# Antibody Fv designs against a YlxR domain-containing protein

Target, a YlxR domain-containing protein: MKKRKIPMRKDLLTDTMQPKKELVRIVIDKEKNVSVDPTGKKAGRGAYVSLDPTKIKVAKEKHILDRSLGAKVPDGFYDELYSYVDHQKARKELFGDK

Starting Fv, with its heavy (H:) and light (L:) chains each numbered sequentially: VH: QVQLQESGPGLVKPSETLSLTCTVSGGSISDGDYSWGWIRQPPGKGLEWIGSISATGYKDYNPSLKSRVTISVDTSKNQFSLKMNSMTAADTAVYYCARVRLRDLDSDDEDDGDYIDYWGQGTLVTVSS VL: QSALTQPPSVSGAPGQRVAISCTGSSAIDDVIGGVHWYQQLPRTAPKLLIYGSNKRPSGVPDRFSGSQSGTSASLVITGLQPEDEADYFCQSRVLFRGPGVFGTGTKVTVL

Modelled complex:
């Protein structure tokens, strides 16, 4: 019997494969704009990070997203990403996986 | 078919600046799936990554060389270039340009990017008085 | 240390199997992500041989294969041919160390 494969993506914060649903998608579009993609449906090249606000601060210092996306990622986006990830982590802790 | 060709002087005096250009044919340097790199190999030795540049101008340099390296791209000429300041005899090497396939981060598989899929033929640069 | 460690040389007779390892030099320098392999024939540029640890580009014979287990990768050449006498380099990313790094290189000698 073939077991259904859980979608996996590389978490850029740990460089490990993680379930896609545990990750936040970041997308760079054809105009080179970077944004958070909560639904996973935005067009463009995607990258994934775990819900770890402390590691987002490290990623900003080391420009981890820039290399992986092949584009300059503004510091303002790293700050936006931090806020989003911090909020999503807090929501998950309060409401569980609902 | 993509081809890469290095051009520039084969001889550089000590303390001077190396300037190399790589011309890309059979493909577009503006393709966001790729970055464009420089690698060197001293005679009889291994490969050393110098750095890369994306079509949007993002630069990723070897930290040990960063202070004297500049890589630039000219999308209108389908070219990218290397400048390396303060050349010494230790910089004598064959210099390669390269196309780097970026990672496909939307994939279920392990990372299958950040590899060089095409190399230039290389150009020997000798640093000598 | 940022280099990936490979044996300096391996050798085999025609038709034999040789294997080349590629490992991080310390726990901090563990191999991360896919490992790529390049073949450099004498006095030529390197060419892509294996990417993503085990994938062959078009035109590479199936006697070349790659694998990865944890922090170590291996290139295997079966049915060794005289034309396989070359230098072989692995390459991968090392987290937090800038662009990718190359292995120290392995000379394959065909006896």
């Amino acid at each position: 019997m073939k077991k259904r494969k859980i979608p996996m993506r590389k978490d850029l914060l740990t460089d490990t494969m993680q379930p896609k649903k545990e990750l936040v998608r970041i997308v760079i579009d054809k105009e080179k704009n970077v944004s958070v993609d909560p639904t996973g449906k935005k067009a463009g090249r995607g990258a994934y990070v775990s819900l770890d606000p402390t590691k987002i601060k490290v990623a900003k210092e080391k420009h981890i997203l820039d290399r992986s996306l092949g584009a300059k990622v503004p510091d303002g986006f790293y700050d936006e990403l931090y806020s989003y990830v911090d909020h999503q982590k807090a929501r998950k802790e309060l409401f569980g996986d609902k | 078919q993509v081809q890469l060709q290095e051009s520039g002087p084969g001889l550089v005096k000590p303390s001077e600046t190396l300037s190399l250009t790589c011309t890309v044919s059979g493909g577009s340097i503006s393709d966001g799936d790729y970055s464009w790199g420089w690698i060197r190999q001293p005679p009889g030795k291994g490969l050393e990554w110098i750095g890369s540049i994306s079509a949007t101008g993002y630069k990723d340099y070897n930290p040990s060389l960063k202070s004297r390296v500049t890589i630039s791209v000219d999308t209108s000429k389908n070219q990218f270039s290397l400048k390396m300041n303060s050349m010494t005899a230790a910089d004598t090497a064959v210099y390669y340009c390269a196309r780097v396939r970026l990672r496909d981060l939307d994939s279920d598989d392990e990372d299958d990017g950040d590899y060089i899929d095409y190399w230039g033929q290389g150009t020997l640069v000798t640093v000598s008085s | 240390q940022s280099a990936l460690t490979q044996p300096p040389s391996v050798s085999g007779a025609p038709g034999q199997r040789v294997a080349i390892s590629c490992t991080g030099s310390s726990a901090i320098d563990d191999v991360i992500g896919g490992v790529h392999w390049y073949q450099q024939l004498p006095r030529t540029a390197p060419k892509l041989l294996i990417y993503g640890s085990n994938k062959r580009p078009s035109g590479v014979p199936d006697r070349f294969s790659g694998s990865q287990s944890g922090t170590s990768a291996s290139l295997v050449i079966t049915g060794l041919q005289p034309e396989d006498e070359a230098d072989y380099f692995c390459q991968s990313r090392v987290l937090f160390r800038g662009p990718g790094v190359f292995g120290t290189g392995t000379k394959v000698t065909v006896l």

All structures and binding effects here come from computational prediction, not from experiment.

## 1. H:Y58R/L:I32V

With H:Y58R/L:I32V, the complex is predicted to be far more loosely bound than the starting design. The variant cannot be placed reliably on the target. H:Tyr58, in CDR-H2, originally lies against the target's Asp66, Arg67, Gly70 and Ala71 (target residues carry no prefix), while L:Ile32 in CDR-L1 touches Asp15. Arginine removes the ring and may be repelled by Arg67, though the shorter valine could also contribute.

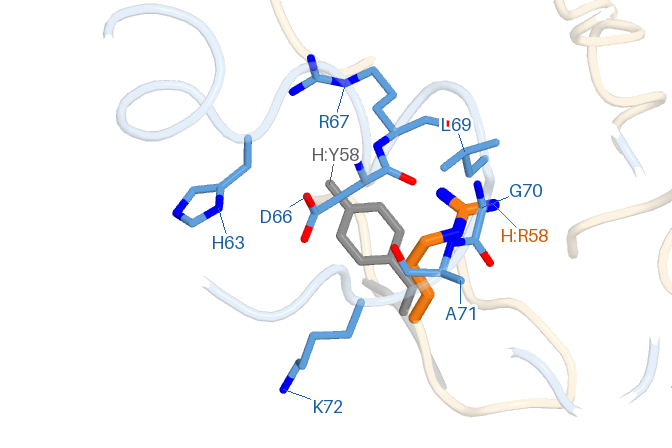
H:Y58R overlaid on the earlier pose near Asp66, Arg67, Gly70 and Ala71, with the old side chain gray, the new one orange and target residues blue. These views use one predicted model apiece and draw its polar contacts as dashes; some don't hold up in repeat predictions, and the text doesn't count them.

## 2. H:L105Y/H:E110P

The H:L105Y/H:E110P variant is predicted to associate far more readily than the starting design. In CDR-H3, H:Tyr105 keeps leucine's contacts with Leu12, Ala47 and Ser68 and also reaches Lys10. H:Pro110 stays against Met17 and exchanges glutamate's salt bridge to Lys10 for a backbone hydrogen bond.

H:Arg103 now rests on Lys10 too, while H:Asp106 loses its bond to Gly46 and H:Asp108 lets go of Met8 and Arg9. Fuller packing and a stiffer loop may outweigh those losses. Both substitutions are carried forward.

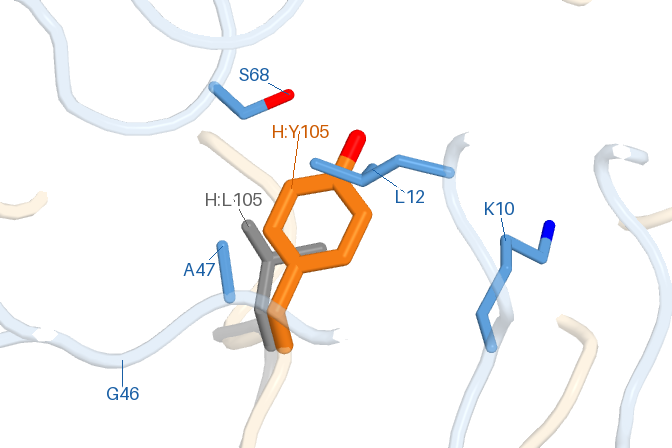
H:L105Y among Lys10, Leu12, Ala47 and Ser68.

## 3. H:Y105Q/L:R93E

For H:Y105Q/L:R93E, predicted binding is greatly weakened relative to the best design so far. No dependable binding mode emerges. Glutamine takes away the ring that lies against Lys10, Leu12, Ala47 and Ser68, and a flexible amide probably suits this partly nonpolar site poorly. Glutamate also reverses the charge of L:Arg93 in CDR-L3, which pairs with Asp15 but sits close to Lys10 and Arg67.

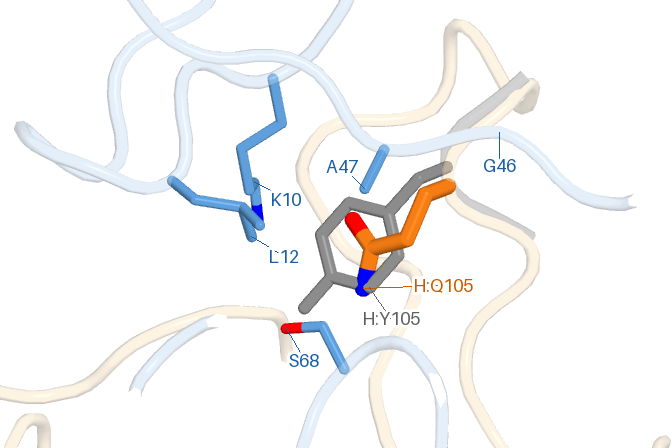
H:Y105Q at the site formed by Lys10, Leu12, Ala47 and Ser68.

## 4. H:D106L/L:R97L

Variant H:D106L/L:R97L behaves in the model as a severely compromised binder. Its position on the target is uncertain. H:Asp106 normally forms a salt bridge with Arg25, a hydrogen bond with Tyr48 and, through its backbone, another with Arg9. Leucine cannot supply those side-chain interactions. Since L:Arg97 only grazes Arg67, the lost carboxylate is the likelier cause.

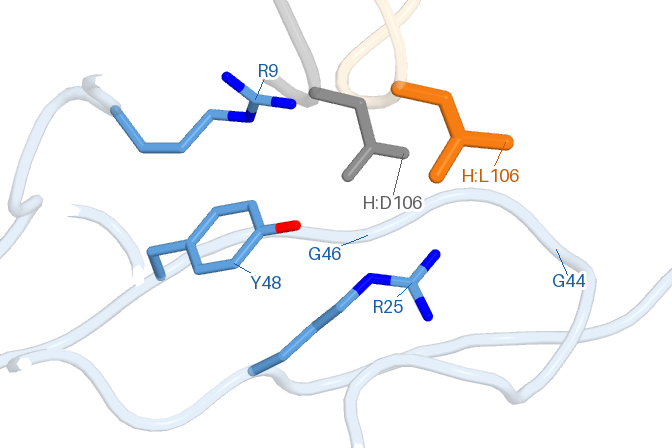
H:D106L beside Arg9, Arg25 and Tyr48.

## 5. H:D108E/L:R93E

With H:D108E/L:R93E, the modelled complex seems about as tightly bound as the best design so far. The longer H:Glu108 keeps aspartate's salt bridge to Lys5 and adds links to Arg9 and the Met8 backbone. L:Glu93 pairs with Arg67, whereas arginine paired with Asp15. Around Lys10, H:Asp111 gains a salt bridge, but the H:Arg103 packing and H:Pro110 hydrogen bond disappear.

The gains and losses may cancel, and neither substitution is kept. That L:Glu93 is tolerated here points toward H:Y105Q as the problem in design 3.

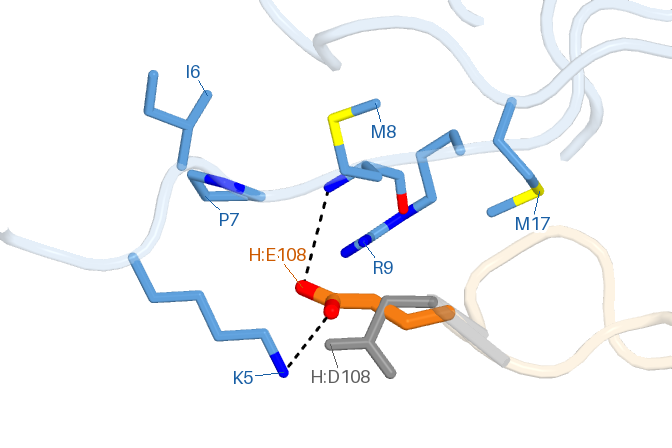
H:D108E near Lys5, Met8 and Arg9.

## 6. H:T56K/H:R103D

The H:T56K/H:R103D variant is expected to associate far less readily than the best design so far. The model finds no trustworthy placement for it. H:Thr56 touches Lys32 and hydrogen-bonds to the Gly70 backbone, so lysine there could meet a like charge. H:Arg103 lies along Lys10 despite their shared charge. Aspartate looks complementary but may be too short to preserve that packing.

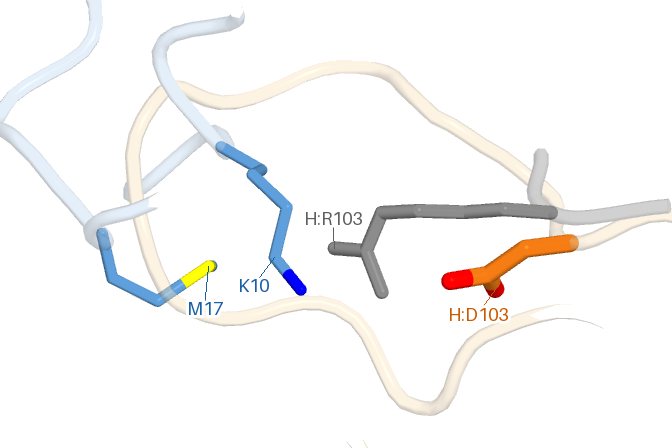
H:R103D overlaid on the earlier pose, with Lys10 and Met17.

## 7. H:R103D/H:D106W

For H:R103D/H:D106W, the computed binding call is much weaker than for the best design so far. The docking arrangement is again unresolved. Besides shortening the side chain that rests on Lys10, this pair puts a bulky indole where H:Asp106 engages Arg25 and Tyr48. Crowding and loss of the salt bridge are plausible causes, but the substitutions cannot be judged separately.

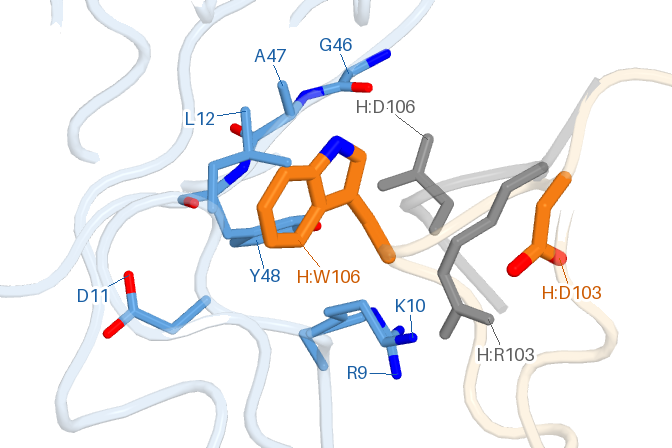
H:R103D and H:D106W overlaid on the earlier pose, near Arg9, Lys10, Gly46 and Tyr48.

## 8. H:Y58F/H:S107Y

Variant H:Y58F/H:S107Y is modelled as a poorer binder than the best design so far. H:Phe58 keeps tyrosine's contacts with Asp66, Arg67, Gly70 and Ala71. H:Tyr107, like serine, only skims Met8 and Arg9, and it no longer brushes Met17. Elsewhere, H:Asp106 regains its bond to Gly46 and L:Ile32 meets Asp15. These contacts do not explain the decline.

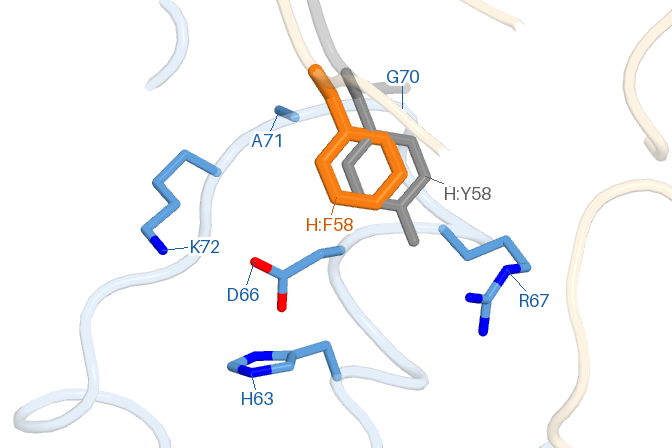
H:Y58F against Asp66, Arg67, Gly70 and Ala71.

## 9. H:S107P/L:G98I

With H:S107P/L:G98I, the complex is predicted to be much more loosely bound. No convincing pose is found. H:Ser107 has little contact with the target, but proline could distort the backbone next to H:Asp106. In CDR-L3, L:Gly98 hydrogen-bonds to Arg67 through its backbone, an arrangement that may leave no room for a side chain.

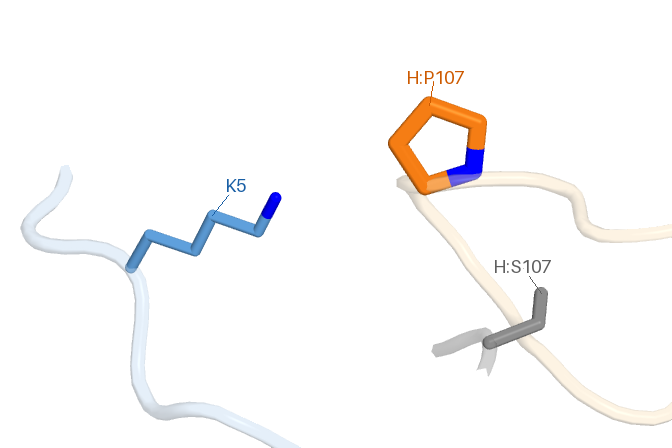
H:S107P overlaid on the earlier pose, with Lys5.

## 10. H:S107E/L:G98R

The H:S107E/L:G98R variant is predicted to associate much less readily than the best design so far. H:Glu107 remains at the fringe of Met8 and Arg9. L:Arg98 loses glycine's backbone bond to Arg67 and scarcely meets that residue, while contacts around Lys10 shift as in design 5. Together with design 9, this suggests that L:98 needs glycine, although H:107 changes in both.

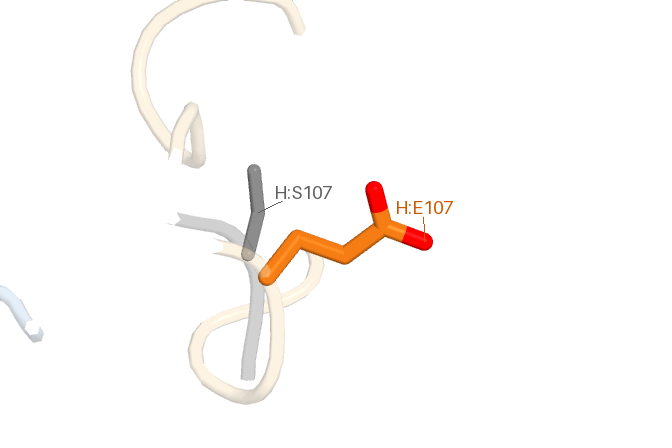
H:S107E, with no target residue near enough to be drawn.

## 11. H:D33F/H:D60L

For H:D33F/H:D60L, predicted binding is improved relative to the best design so far. H:Asp33 in CDR-H1 has no stable contact, whereas H:Phe33 lies against Arg45, as suits an aromatic ring beside an arginine. In CDR-H2, H:Leu60 replaces a salt bridge to Arg67 with packing on the same residue.

The rest of CDR-H2 resettles. H:Tyr58 gains His63 and a hydrogen bond to the Lys62 backbone, H:Thr56 moves from Lys32 to Ala71, and H:Ser54 and H:Thr56 lose their bonds to Gly70. The added packing may account for the gain, and both substitutions are carried forward.

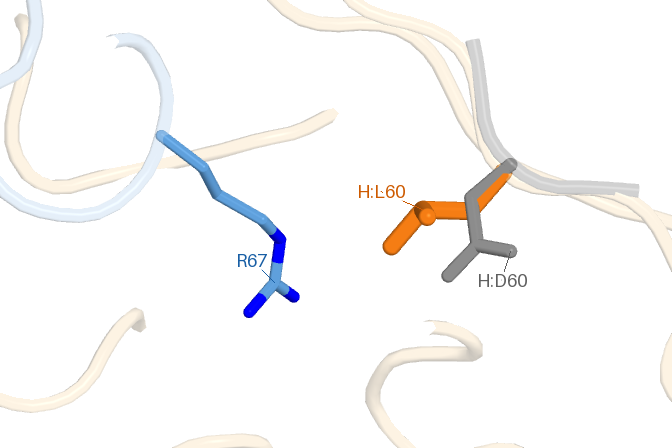
H:D60L beside Arg67, with the old binder overlaid on the new pose.

## 12. H:Y58T/H:P110L

Variant H:Y58T/H:P110L is computed to be a far poorer binder than the best design so far. It has no well-defined position on the target. Threonine is probably too short to span Lys62, His63, Asp66 and Arg67 as H:Tyr58 does. Leucine removes the constraint of H:Pro110, which sits against Met17 with its backbone bonded to Lys10. Either change could be responsible.

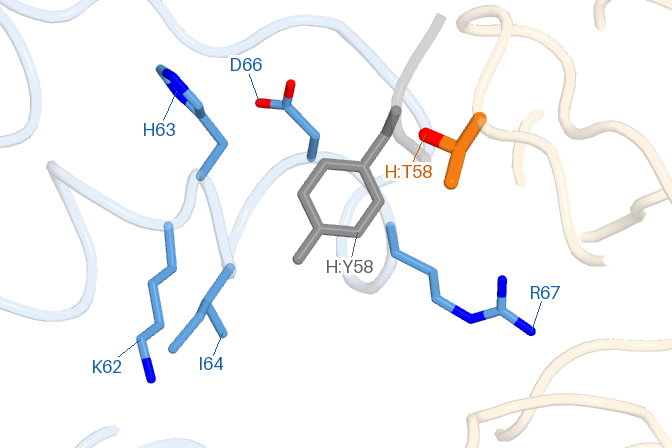
H:Y58T near Lys62, His63, Asp66 and Arg67.

## 13. H:F33L/H:Y105V

With H:F33L/H:Y105V, the modelled complex seems far more loosely bound. Its geometry cannot be established. Both substitutions replace rings with smaller aliphatic groups: H:Phe33 against Arg45, and H:Tyr105 against Lys10, Leu12, Ala47 and Ser68. Hydrophobicity alone appears insufficient, and valine may lack the reach to fill its site.

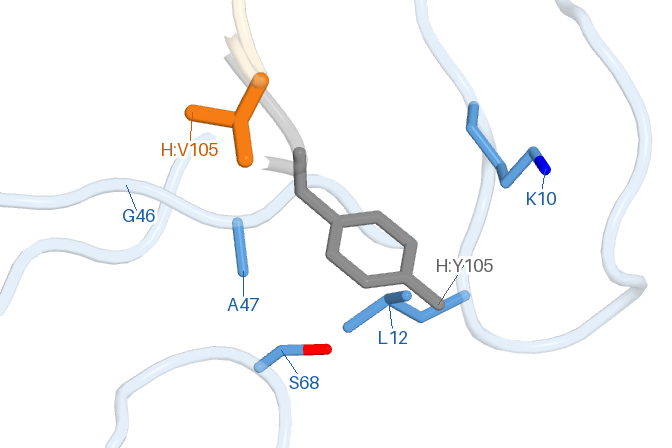
H:Y105V among Lys10, Leu12, Ala47 and Ser68.

## 14. H:S54L/L:R93Y

The H:S54L/L:R93Y variant is expected to associate more readily than the best design so far. H:Ser54 has no lasting contact by this stage, while H:Leu54 reaches Arg67 and Gly70. L:Tyr93 gives up arginine's salt bridge to Asp15, but it removes a positive charge near Lys10 and Arg67 and settles against the latter. H:Leu60 loses its contact with Arg67. Uncharged packing around that arginine, with less repulsion, plausibly explains the gain. Both substitutions are carried forward.

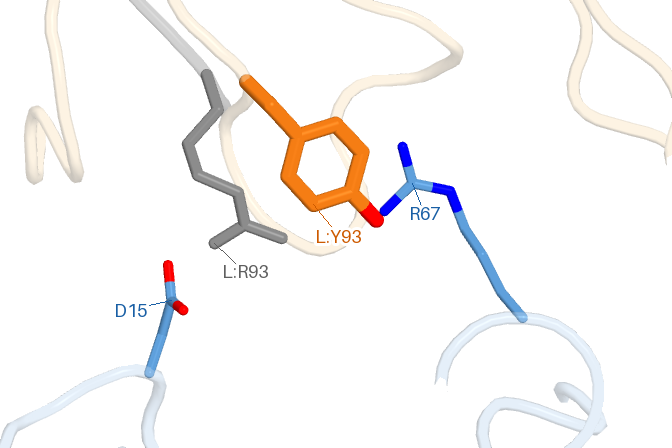
L:R93Y with Asp15 and Arg67.

## 15. H:L54D/H:R103Y

For H:L54D/H:R103Y, the predicted binding call is sharply weakened relative to the best design so far. H:Asp54 gives up leucine's packing on Arg67 and Gly70 and only brushes Arg67, forming no salt bridge. H:Tyr103 still lies on Lys10. Although H:Thr56 gains Asp66, H:Tyr58 loses His63 and Asp66, and H:Leu102 leaves Arg67. The damage seems concentrated on the helix bearing Arg67, which implicates H:L54D without isolating it.

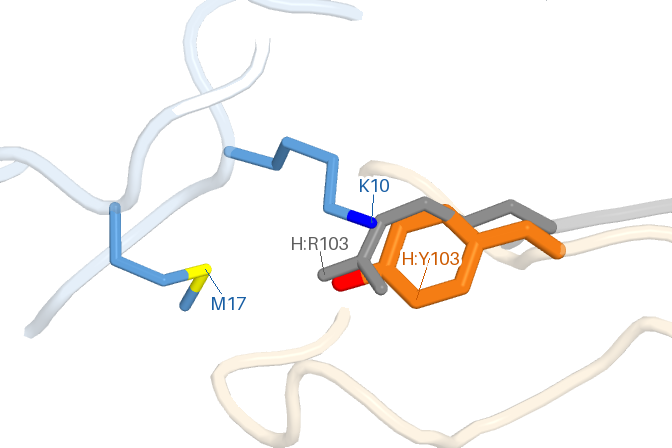
H:R103Y beside Lys10 and Met17.

## 16. H:D114L/L:Y93I

Variant H:D114L/L:Y93I behaves in the model as a heavily compromised binder. H:Asp114 in CDR-H3 forms a salt bridge with Arg67, whereas leucine makes no persistent contact. L:Ile93 hardly reaches the arginine that tyrosine lies against. H:Leu54 and H:Leu102 also lose Arg67, and H:Tyr58 loses His63, with only a new H:Pro110 contact on Lys10 in return. The residues surrounding Arg67 appear to depend on one another.

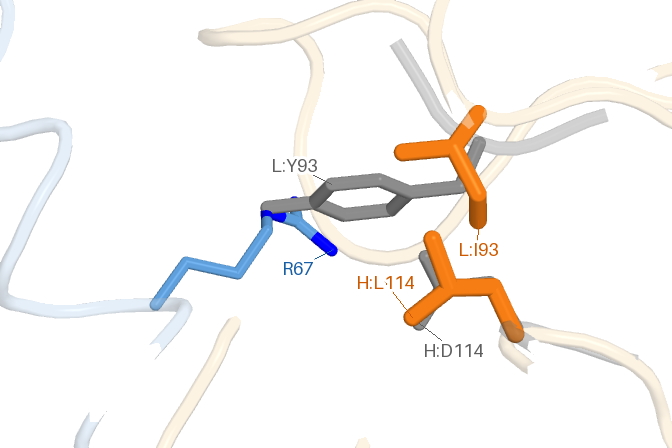
H:D114L and L:Y93I around Arg67, with the old binder overlaid on the new pose.

## 17. H:F33R/H:Y105L

With H:F33R/H:Y105L, the complex is predicted to be far less tightly bound. The model cannot settle on a placement. Arginine at H:33 replaces the ring on Arg45 with a like charge. H:Leu105 restores the starting residue, which lacked tyrosine's contact with Lys10. Because the starting design docks with that leucine, repulsion from Arg45 may well add to the loss.

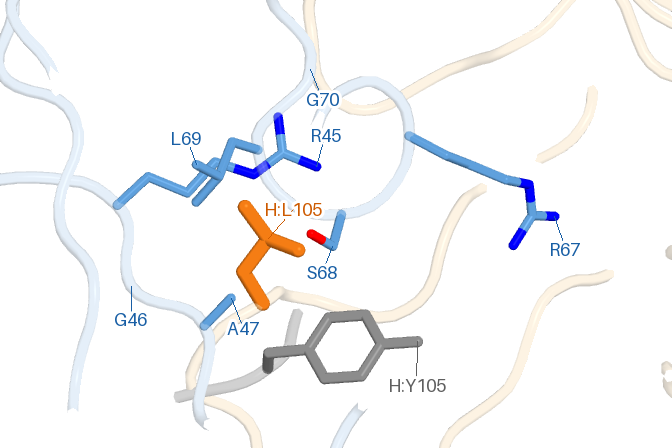
H:Y105L overlaid on the earlier pose, near Gly46, Ala47 and Ser68.

## 18. H:R103Y/H:D106N

The H:R103Y/H:D106N variant is predicted to associate far less readily than the best design so far. H:Asn106 preserves aspartate's backbone bond to Arg9 and its bond to Gly46, but loses the Arg25 salt bridge, the Tyr48 hydrogen bond and the packing on Gly46. H:Tyr103 stays on Lys10, while H:Leu54 slips off Gly70. The missing charge is a likely cause, although H:R103Y also appears in the much weaker design 15 and may share responsibility.

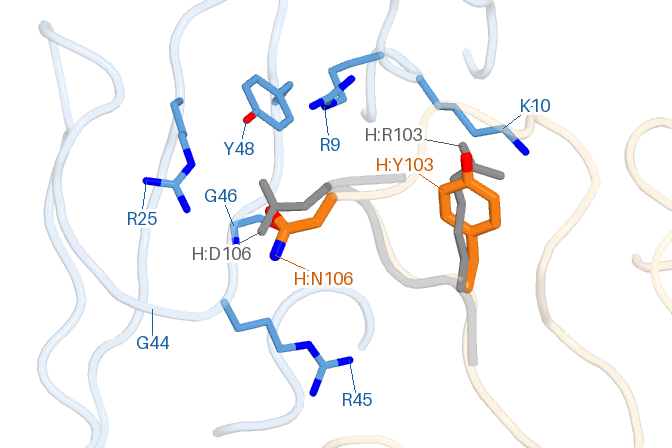
H:R103Y and H:D106N with Arg9, Lys10, Arg25, Gly46 and Tyr48.

## What the predictions favor

Design 14 is the best overall, with a confidently modelled interface and far stronger predicted binding than the start. It carries H:D33F/H:S54L/H:D60L/H:L105Y/H:E110P/L:R93Y.

Final sequence: VH: QVQLQESGPGLVKPSETLSLTCTVSGGSISDGFYSWGWIRQPPGKGLEWIGSILATGYKLYNPSLKSRVTISVDTSKNQFSLKMNSMTAADTAVYYCARVRLRDYDSDDPDDGDYIDYWGQGTLVTVSS VL: QSALTQPPSVSGAPGQRVAISCTGSSAIDDVIGGVHWYQQLPRTAPKLLIYGSNKRPSGVPDRFSGSQSGTSASLVITGLQPEDEADYFCQSYVLFRGPGVFGTGTKVTVL

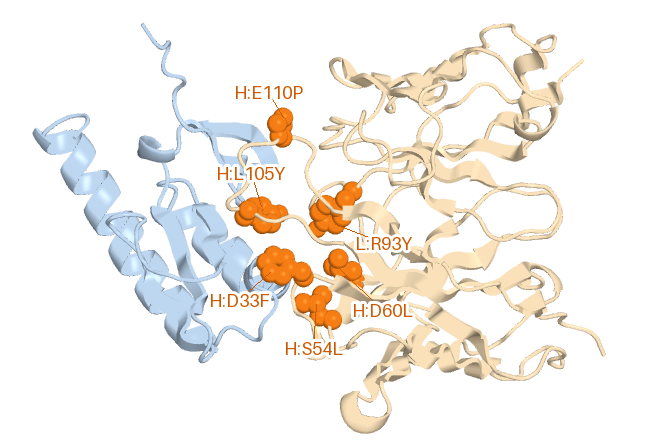
The whole final complex, with the target pale blue, the binder pale orange and side chains that differ from the start as orange spheres.

Substitutions were made in pairs, so preferences at single positions are inferences. Along the target's strands, the predictions favor a carboxylate at H:106 for Arg25 and Tyr48, a large aromatic at H:105 spanning Lys10, Leu12 and Ala47, and a ring at H:33 against Arg45. They also favor proline at H:110 beside Lys10 and Met17. Arginine at H:103 appears worth keeping despite the neighboring Lys10.

On the helical side, the predictions favor surrounding Arg67 with H:Leu54, H:Tyr58, H:Leu102 and L:Tyr93, while H:Asp114 supplies the opposite charge. L:Phe96 covers Lys62 and Ile64, and L:98 seems best left as glycine.

The changes to avoid are neutralizing H:Asp106 or H:Asp114, shrinking the aromatic side chains, and putting positive charge at H:33, H:56 or H:58. Adding acidic residues brings no predicted gain in these designs, even though the target surface is rich in lysine and arginine. The models instead favor well-placed salt bridges supported by aromatic and aliphatic packing against those long basic side chains.